# Substitutions in a nanobody against a Variovorax LysR-family protein

The target is a LysR-family regulatory helix-turn-helix protein from unclassified Variovorax, possibly a single domain of it.

Target sequence: MHQMNSMDMNLLAALDALLSTGSVSAAAERMHLSAPAMSHTLARIREALGDSVLVRAGRKLIPTPRAQAMREPLRRLMADALLLM

Starting nanobody, numbered sequentially: EVQLVESGGGLVQPGGSLRLSCAASGRILILLFSGWYRQAPGKGRELVAGIDGSGSVTGYADSVKGRFTISRDNAKNTLYLQMNSLRPEDTAVYYCAFYLLVAGPGGPSIPKYWGQGTLVTVSS

Folding the sequences together gives this model.
């Protein structure tokens, strides 16, 4: 029984960019995507995780505490994947 | 709670072939990246082959390129490593591992699950 889609390498890279920049527009620029495309990607990640990932704090977006805790595991995953790519 | 069980190891002569399997079971099945790792006696664990969650992107360590092929079968929740042209230096315990993206009780996380290992011995 499989209810959720597998995340591919592009989605992982997008997540890393979103957490690193705290900005949908900055992450989109870094990934060579339009801002609407990155917003859609963030919505997919939110749905898969059941977590906001980024929340508004004044004029900025900041990672949720749980999303912040994901940064090191995500970096390790990306390092393993990139080592072979 | 995910469990990974490797199988297919054994003793083989140089130049021979083996196919390793890693059967995944459990409740959460969002795969981000999975791979085969190996640990030779007295050495650290190294990544030898990886495949993304979609199954479309694969990668290999230089030492195994052209000889090993990683694949997956979604219907069986199983990861494979086809090992051809085996050499004595391929002797190691082989482990599968999965990175999963999960929505746990404390929020989202990216746990890595390991199998228990299967021994491959390449010797005359």
């Amino acid at each position: 029984m499989h209810q959720m889609n597998s995340m591919d390498m592009n989605l992982l890279a997008a997540l890393d960019a979103l957490l690193s920049t705290g900005s949908v527009s900055a992450a989109a620029e870094r990934m060579h995507l339009s801002a609407p495309a990155m917003s859609h990607t963030l919505a997919r990640i939110r749905e898969a995780l059941g977590d906001s990932v980024l929340v508004r704090a004044g004029r900025k977006l900041i990672p949720t505490p749980r999303a912040q805790a994901m940064r090191e595991p995500l970096r390790r995953l990306m390092a393993d994947a990139l080592l072979l790519m | 709670e995910v469990q990974l069980v490797e199988s297919g190891g054994g003793l083989v002569q140089p130049g021979g072939s083996l196919r390793l399997s890693c059967a995944a079971s459990g409740r959460i099945l969002i795969l981000l990246f999975s791979g085969w790792y190996r640990q030779a006696p007295g050495k650290g664990r190294e990544l030898v082959a990886g495949i993304d969650g979609s199954g479309s992107v694969t990668g290999y360590a230089d030492s195994v390129k052209g000889r090993f092929t990683i694949s997956r079968d979604n219907a069986k929740n199983t990861l494979y490593l086809q090992m051809n042209s085996l050499r004595p230096e391929d002797t190691a315990v082989y482990y599968c591992a999965f990175y999963l993206l999960v929505a746990g009780p404390g929020g989202p996380s990216i746990p890595k699950y390991w199998g228990q290992g299967t021994l491959v011995t390449v010797s005359s």

All structures here are predicted, and the binding outcomes are computed from them rather than measured.

## T58I+S109L

Problem: Is the T58I+S109L mutant predicted to bind more tightly than its parent, the starting nanobody?

Solution: Yes, more tightly, and it becomes the parent. In CDR2, Thr58 has no stable partner, whereas Ile58 nestles against target Met9, Ala81, Leu84 and Met85. Binder Gly53 also gains a backbone hydrogen bond to target Met7. Leu109 in CDR3 makes no lasting contact, so covering the hydrophobic patch is the likelier cause, though neither substitution is tested alone.

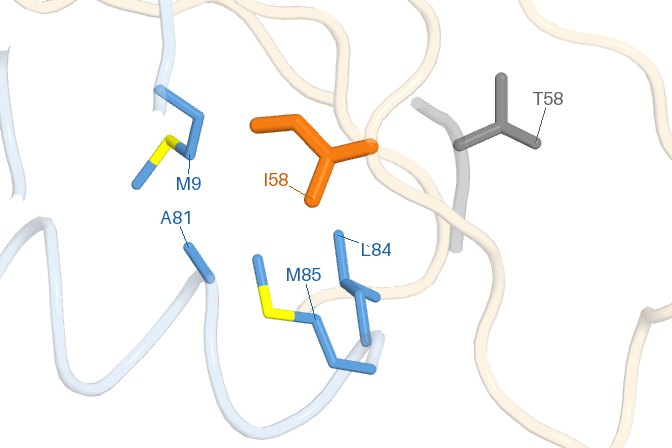
T58I beside target Met9, Ala81, Leu84 and Met85, with the old side chain gray, the new one orange and target residues blue. Throughout, dashed lines are the polar contacts of just the one model drawn; only those that persist from model to model count as bonds in the text.

## L31Y+G107Y

Problem: Is L31Y+G107Y likely to strengthen binding?

Solution: No, it probably weakens it greatly, and no reliable complex emerges. In the parent, Leu31 in CDR1 grazes target Asn5, Ser6 and Met7, while Gly107 in CDR3 has no regular partner. Tyrosine might crowd the first site or restrict the loop at the second.

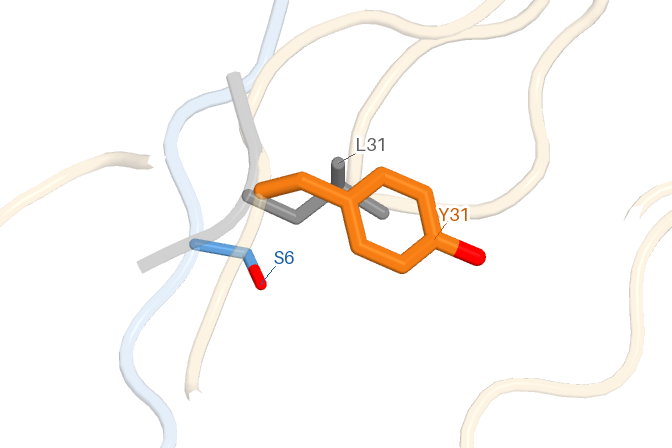
L31Y overlaid on the parent's pose, near target Ser6.

## F33I+I110V

Problem: In which direction does predicted binding move with F33I+I110V?

Solution: Sharply downward, with no convincing binding mode. The parent's Phe33 in CDR1 rests on target Leu77, and its Ile110 in CDR3 on target Met70 and Pro73. Both replacements stay hydrophobic but are smaller, and may cover this helical surface poorly.

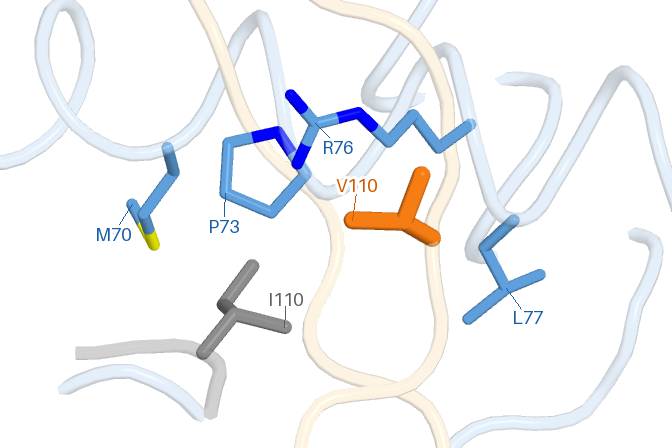
I110V overlaid on the parent's pose, with target Met70, Pro73, Arg76 and Leu77.

## I30T+G50K

Problem: Tell me if I30T+G50K compromises predicted binding.

Solution: Yes, severely, and the pose becomes uncertain. The parent's Ile30 in CDR1 lies against target Asn5, and its Gly50 in CDR2 skims target Leu84. Threonine offers less nonpolar surface, while a long, charged lysine may not fit beside that leucine.

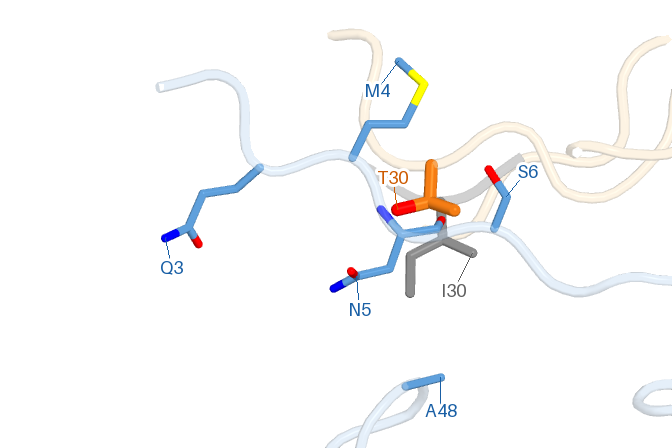
I30T overlaid on the parent's pose, near target Asn5, Ser6 and Ala48.

## S54Y+P108W

Problem: My colleague expects S54Y+P108W to bind more poorly than the parent. Do the predictions agree?

Solution: Yes, far more poorly, with no dependable pose. In the parent, Ser54 in CDR2 meets target Asp8, and Pro108 in CDR3 meets target Arg66. Large aromatic rings may be hard to accommodate, and losing proline may loosen CDR3.

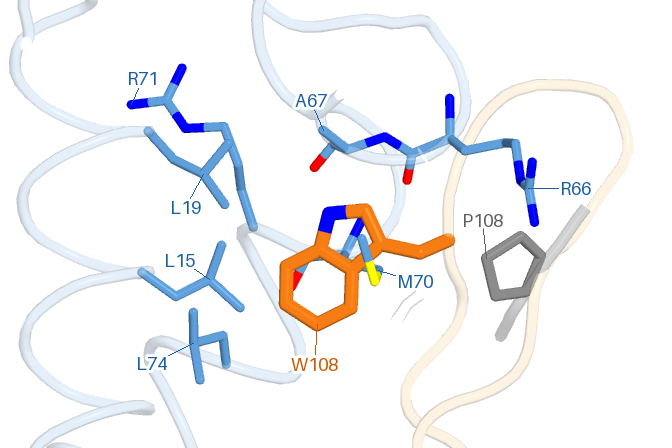
P108W overlaid on the parent's pose, near target Arg66, Met70 and Leu74.

## L32I+G59R

Problem: Could L32I+G59R boost predicted affinity?

Solution: No, it likely reduces it greatly, leaving the binding mode unclear. The parent's Leu32 in CDR1 sits against target Met7 and Leu12, and its Gly59 in CDR2 brushes target Leu84. Isoleucine's earlier branch could spoil the fit, or arginine could bring unwelcome bulk and charge.

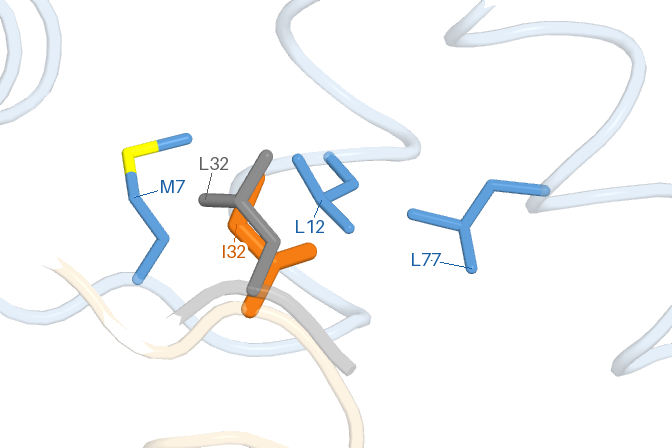
L32I with target Met7, Leu12 and Leu77.

## S54K+Y99F

Problem: Is S54K+Y99F predicted to bind more tightly than the parent?

Solution: No, far less tightly, and no trustworthy complex is modelled. Lysine might seem to suit target Asp8, which binder Ser54 touches, but the pair shows no benefit. In CDR3, Tyr99 leans on target Leu77. Phenylalanine keeps the ring but lacks the hydroxyl, the likely source of a hydrogen bond to target Asp80 in the starting design.

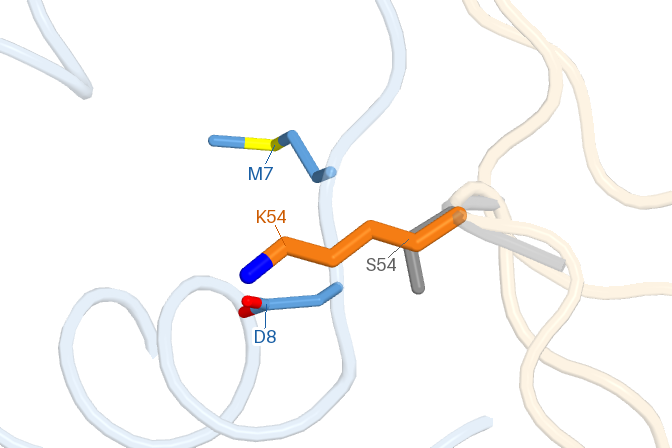
S54K overlaid on the parent's pose, beside target Met7 and Asp8.

## D52N+Y99F

Problem: Is D52N+Y99F likely to strengthen binding?

Solution: No, it probably weakens it greatly, again without a credible pose. The parent's Asp52 in CDR2 contacts target Asp8 and Met9, hydrogen-bonding to the latter's backbone, and asparagine may accept that bond less well. Two setbacks sharing Y99F cast suspicion on it without isolating it.

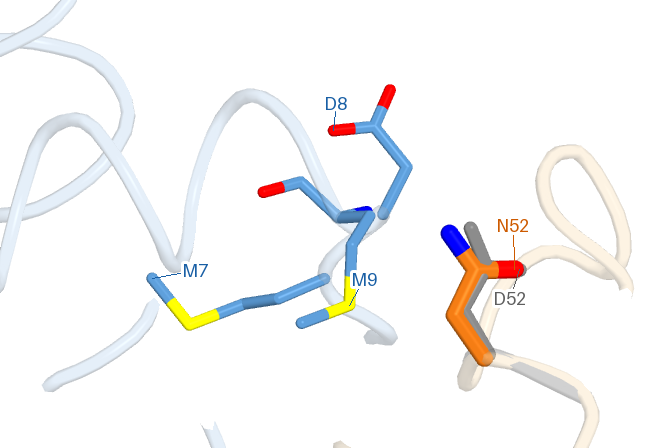
D52N overlaid on the parent's pose, with target Met7, Asp8 and Met9.

## I30P+P108N

Problem: For I30P+P108N, indicate the direction of any change in predicted binding.

Solution: Steeply downward, with the pose unresolved. The parent's Ile30 touches target Asn5, and its Pro108 touches target Arg66. Adding proline to CDR1 and removing it from CDR3 could reshape either loop.

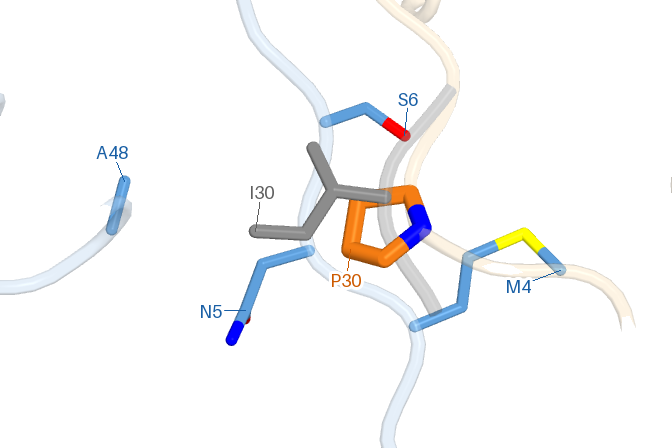
I30P overlaid on the parent's pose, near target Met4, Asn5, Ser6 and Ala48.

## F33L+G106S

Problem: Tell me if F33L+G106S compromises modelled binding.

Solution: Yes, heavily, and the nanobody cannot be placed reliably. The parent's Phe33 contacts target Leu77, while its Gly106 in CDR3 has no consistent partner. Both aliphatic replacements at position 33 fare badly, suggesting that the ring matters, though each comes with another substitution.

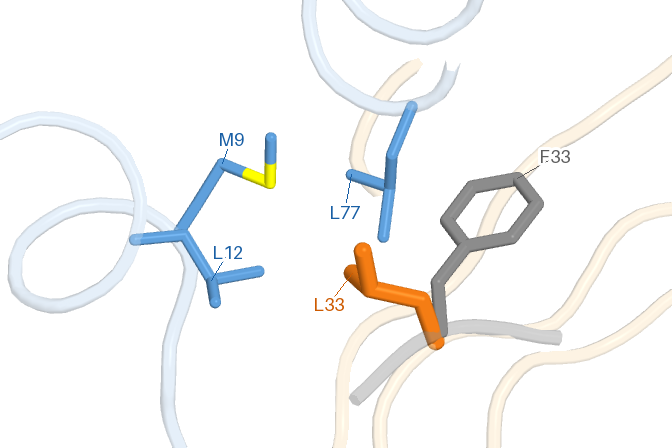
F33L overlaid on the parent's pose, with target Met9, Leu12 and Leu77.

## L31S+A103E

Problem: My colleague expects L31S+A103E to bind more poorly than the parent. What is your opinion?

Solution: It is predicted to bind more strongly, and becomes the parent. Ser31 gives up leucine's glancing contacts with target Asn5, Ser6 and Met7, and position 103 in CDR3 has no stable contact before or after. Elsewhere, binder Phe33 gains packing against target Asp80, and binder Tyr99 against target Arg76. The substituted residues' own contacts do not explain the gain.

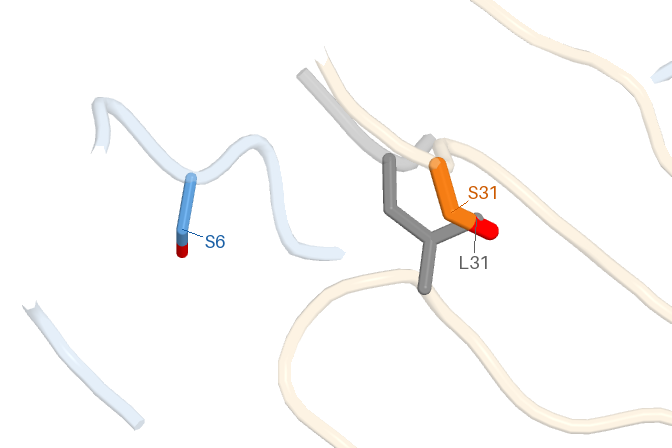
L31S beside target Ser6.

## S54D+P111Y

Problem: Could S54D+P111Y boost predicted affinity?

Solution: Yes, it likely does, and both substitutions carry forward. Asp54 keeps serine's contact with target Asp8 despite bringing like charges together. Position 111 in CDR3 has no persistent contact either way, but binder Pro108 gains a backbone hydrogen bond to target Arg66. An adjustment of the loop may outweigh the repulsion.

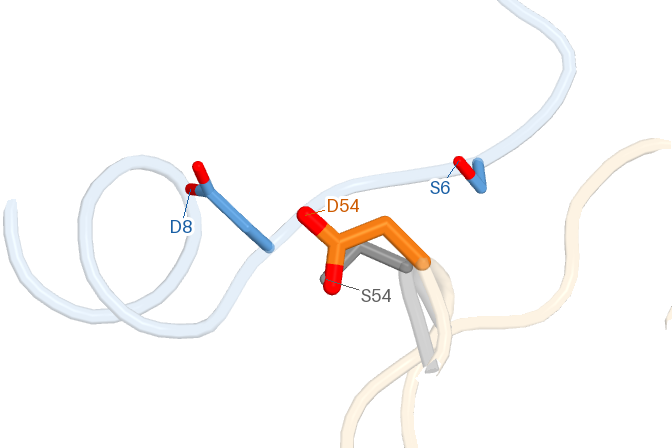
S54D with target Ser6 and Asp8.

## L32F+Y99R

Problem: Is L32F+Y99R predicted to bind more tightly than the parent?

Solution: No, far less tightly, with no well-defined complex. The parent's Leu32 fits among target Met7, Leu12 and Leu77, where phenylalanine may be too large. Its Tyr99 lies against target Arg76 and Leu77 and hydrogen-bonds to target Asp80. Arginine could pair with that aspartate, but sacrifices the ring and may repel target Arg76.

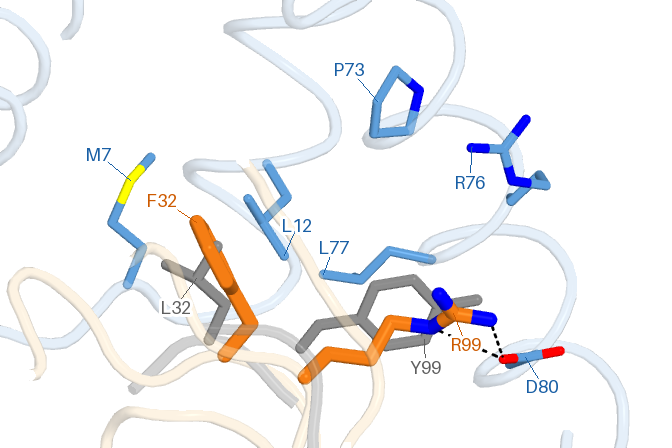
Y99R and L32F with target Met7, Leu12, Arg76, Leu77 and Asp80.

## I30T+L109S

Problem: Is I30T+L109S likely to strengthen binding?

Solution: No, it probably weakens it. Binder Ile30 contacts target Asn5, Ser6 and Ala48, whereas threonine only grazes target Met4. Binder Leu109 brushes target Arg66, Ala69 and Met70, and serine reaches only the last. Lost packing at position 30 seems the likelier cause, consistent with I30T+G50K.

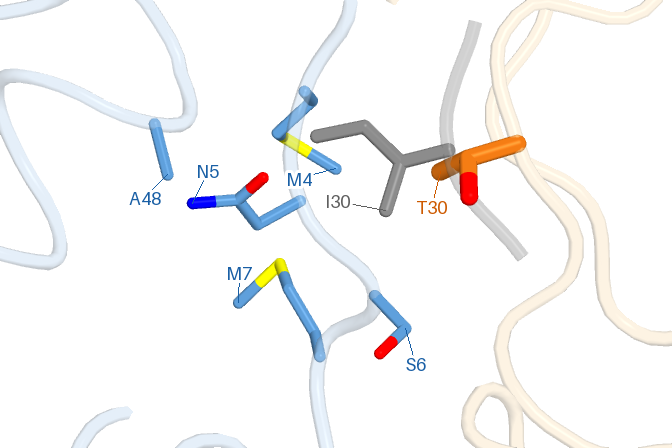
I30T with target Met4, Asn5, Ser6, Met7 and Ala48.

## L101I+V102A

Problem: Which way does predicted binding move with L101I+V102A?

Solution: Upward, and this mutant becomes the parent. In CDR3, Ile101 trades leucine's packing against target Leu49 for light contact with target Leu49, Arg66 and Met70, while position 102 stays unengaged. Binder Ser31 gains a backbone hydrogen bond with target Asn5, and binder Leu109 and Ile110 settle onto target Ala69 and Leu74, respectively. These indirect gains may outweigh lost contacts with target Ala48 and Asp80, made by binder Ile30 and Phe33.

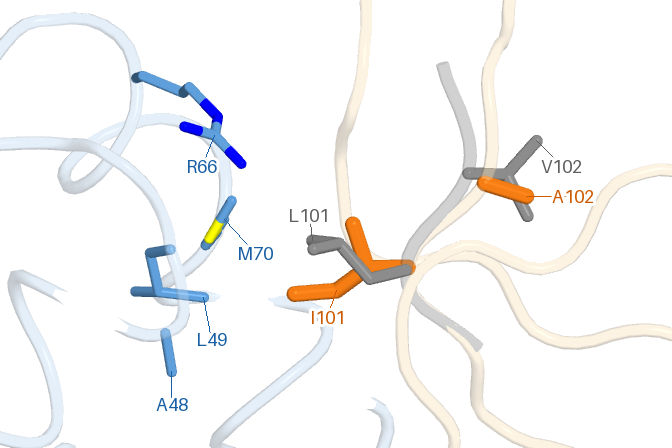
L101I and V102A with target Ala48, Leu49, Arg66 and Met70.

## I110T+K112E

Problem: Tell me if I110T+K112E compromises predicted binding.

Solution: Yes, severely. Binder Ile110 covers target Met70, Pro73 and Leu74, but threonine keeps only the first. Reversing the charge at position 112 in CDR3 moves its salt bridge from target Asp80 to Arg76. CDR1 also loses contacts with target Met7 and Leu77, suggesting a wider shift that the new bridge cannot repay.

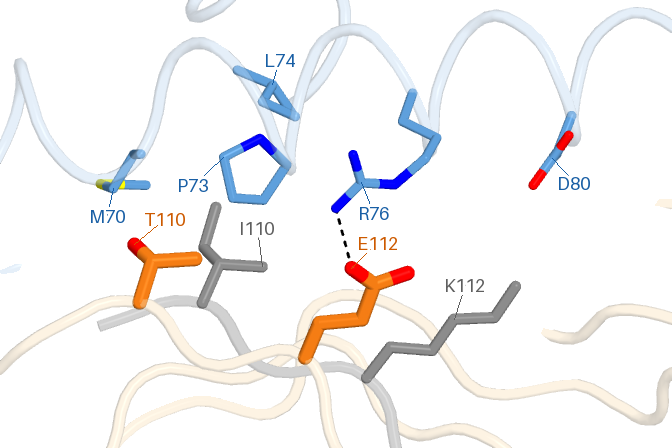
I110T and K112E with target Met70, Pro73, Leu74, Arg76 and Asp80.

## What this target wants from a binder

The best design carries L31S+S54D+T58I+L101I+V102A+A103E+S109L+P111Y. It has a confidently modelled interface and is predicted to bind far better than the starting nanobody.

Final sequence: EVQLVESGGGLVQPGGSLRLSCAASGRILISLFSGWYRQAPGKGRELVAGIDGDGSVIGYADSVKGRFTISRDNAKNTLYLQMNSLRPEDTAVYYCAFYLIAEGPGGPLIYKYWGQGTLVTVSS

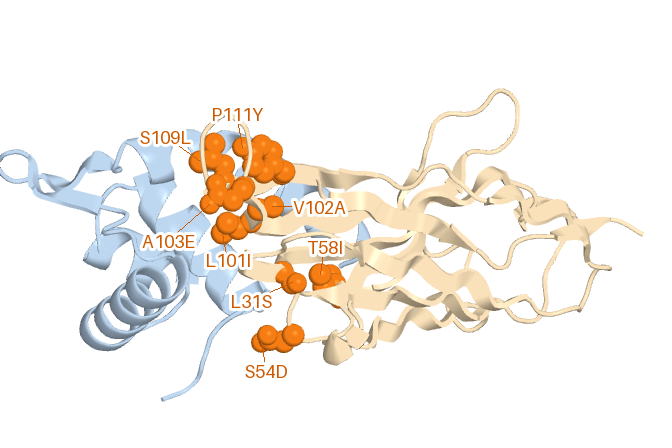
The final complex, with the target pale blue, the binder pale orange and side chains that differ from the start as orange spheres.

The predictions favor closely fitted hydrophobic side chains on the target's helices: binder Leu32 and Phe33 around target Leu77, binder Ile58 on target Met9, Ala81, Leu84 and Met85, and binder Ile110 on target Met70, Pro73 and Leu74. They also favor keeping binder Pro108 against target Arg66, and binder Ile30 along the target's N-terminal loop.

That loop forms hydrogen bonds with the binder's Ser31 backbone, Asp52 and Asp54. Target Asp80 is another polar anchor, taking hydrogen bonds from the binder's Tyr99 and framework Tyr37 and a salt bridge from its Lys112.

Because the substitutions come in pairs, individual preferences remain inferences. The predictions argue against shrinking binder residues 30, 33 or 110, reshaping Leu32, replacing Tyr99 or Pro108, putting long charged side chains at Gly50 or Gly59, and reversing the charge of Lys112.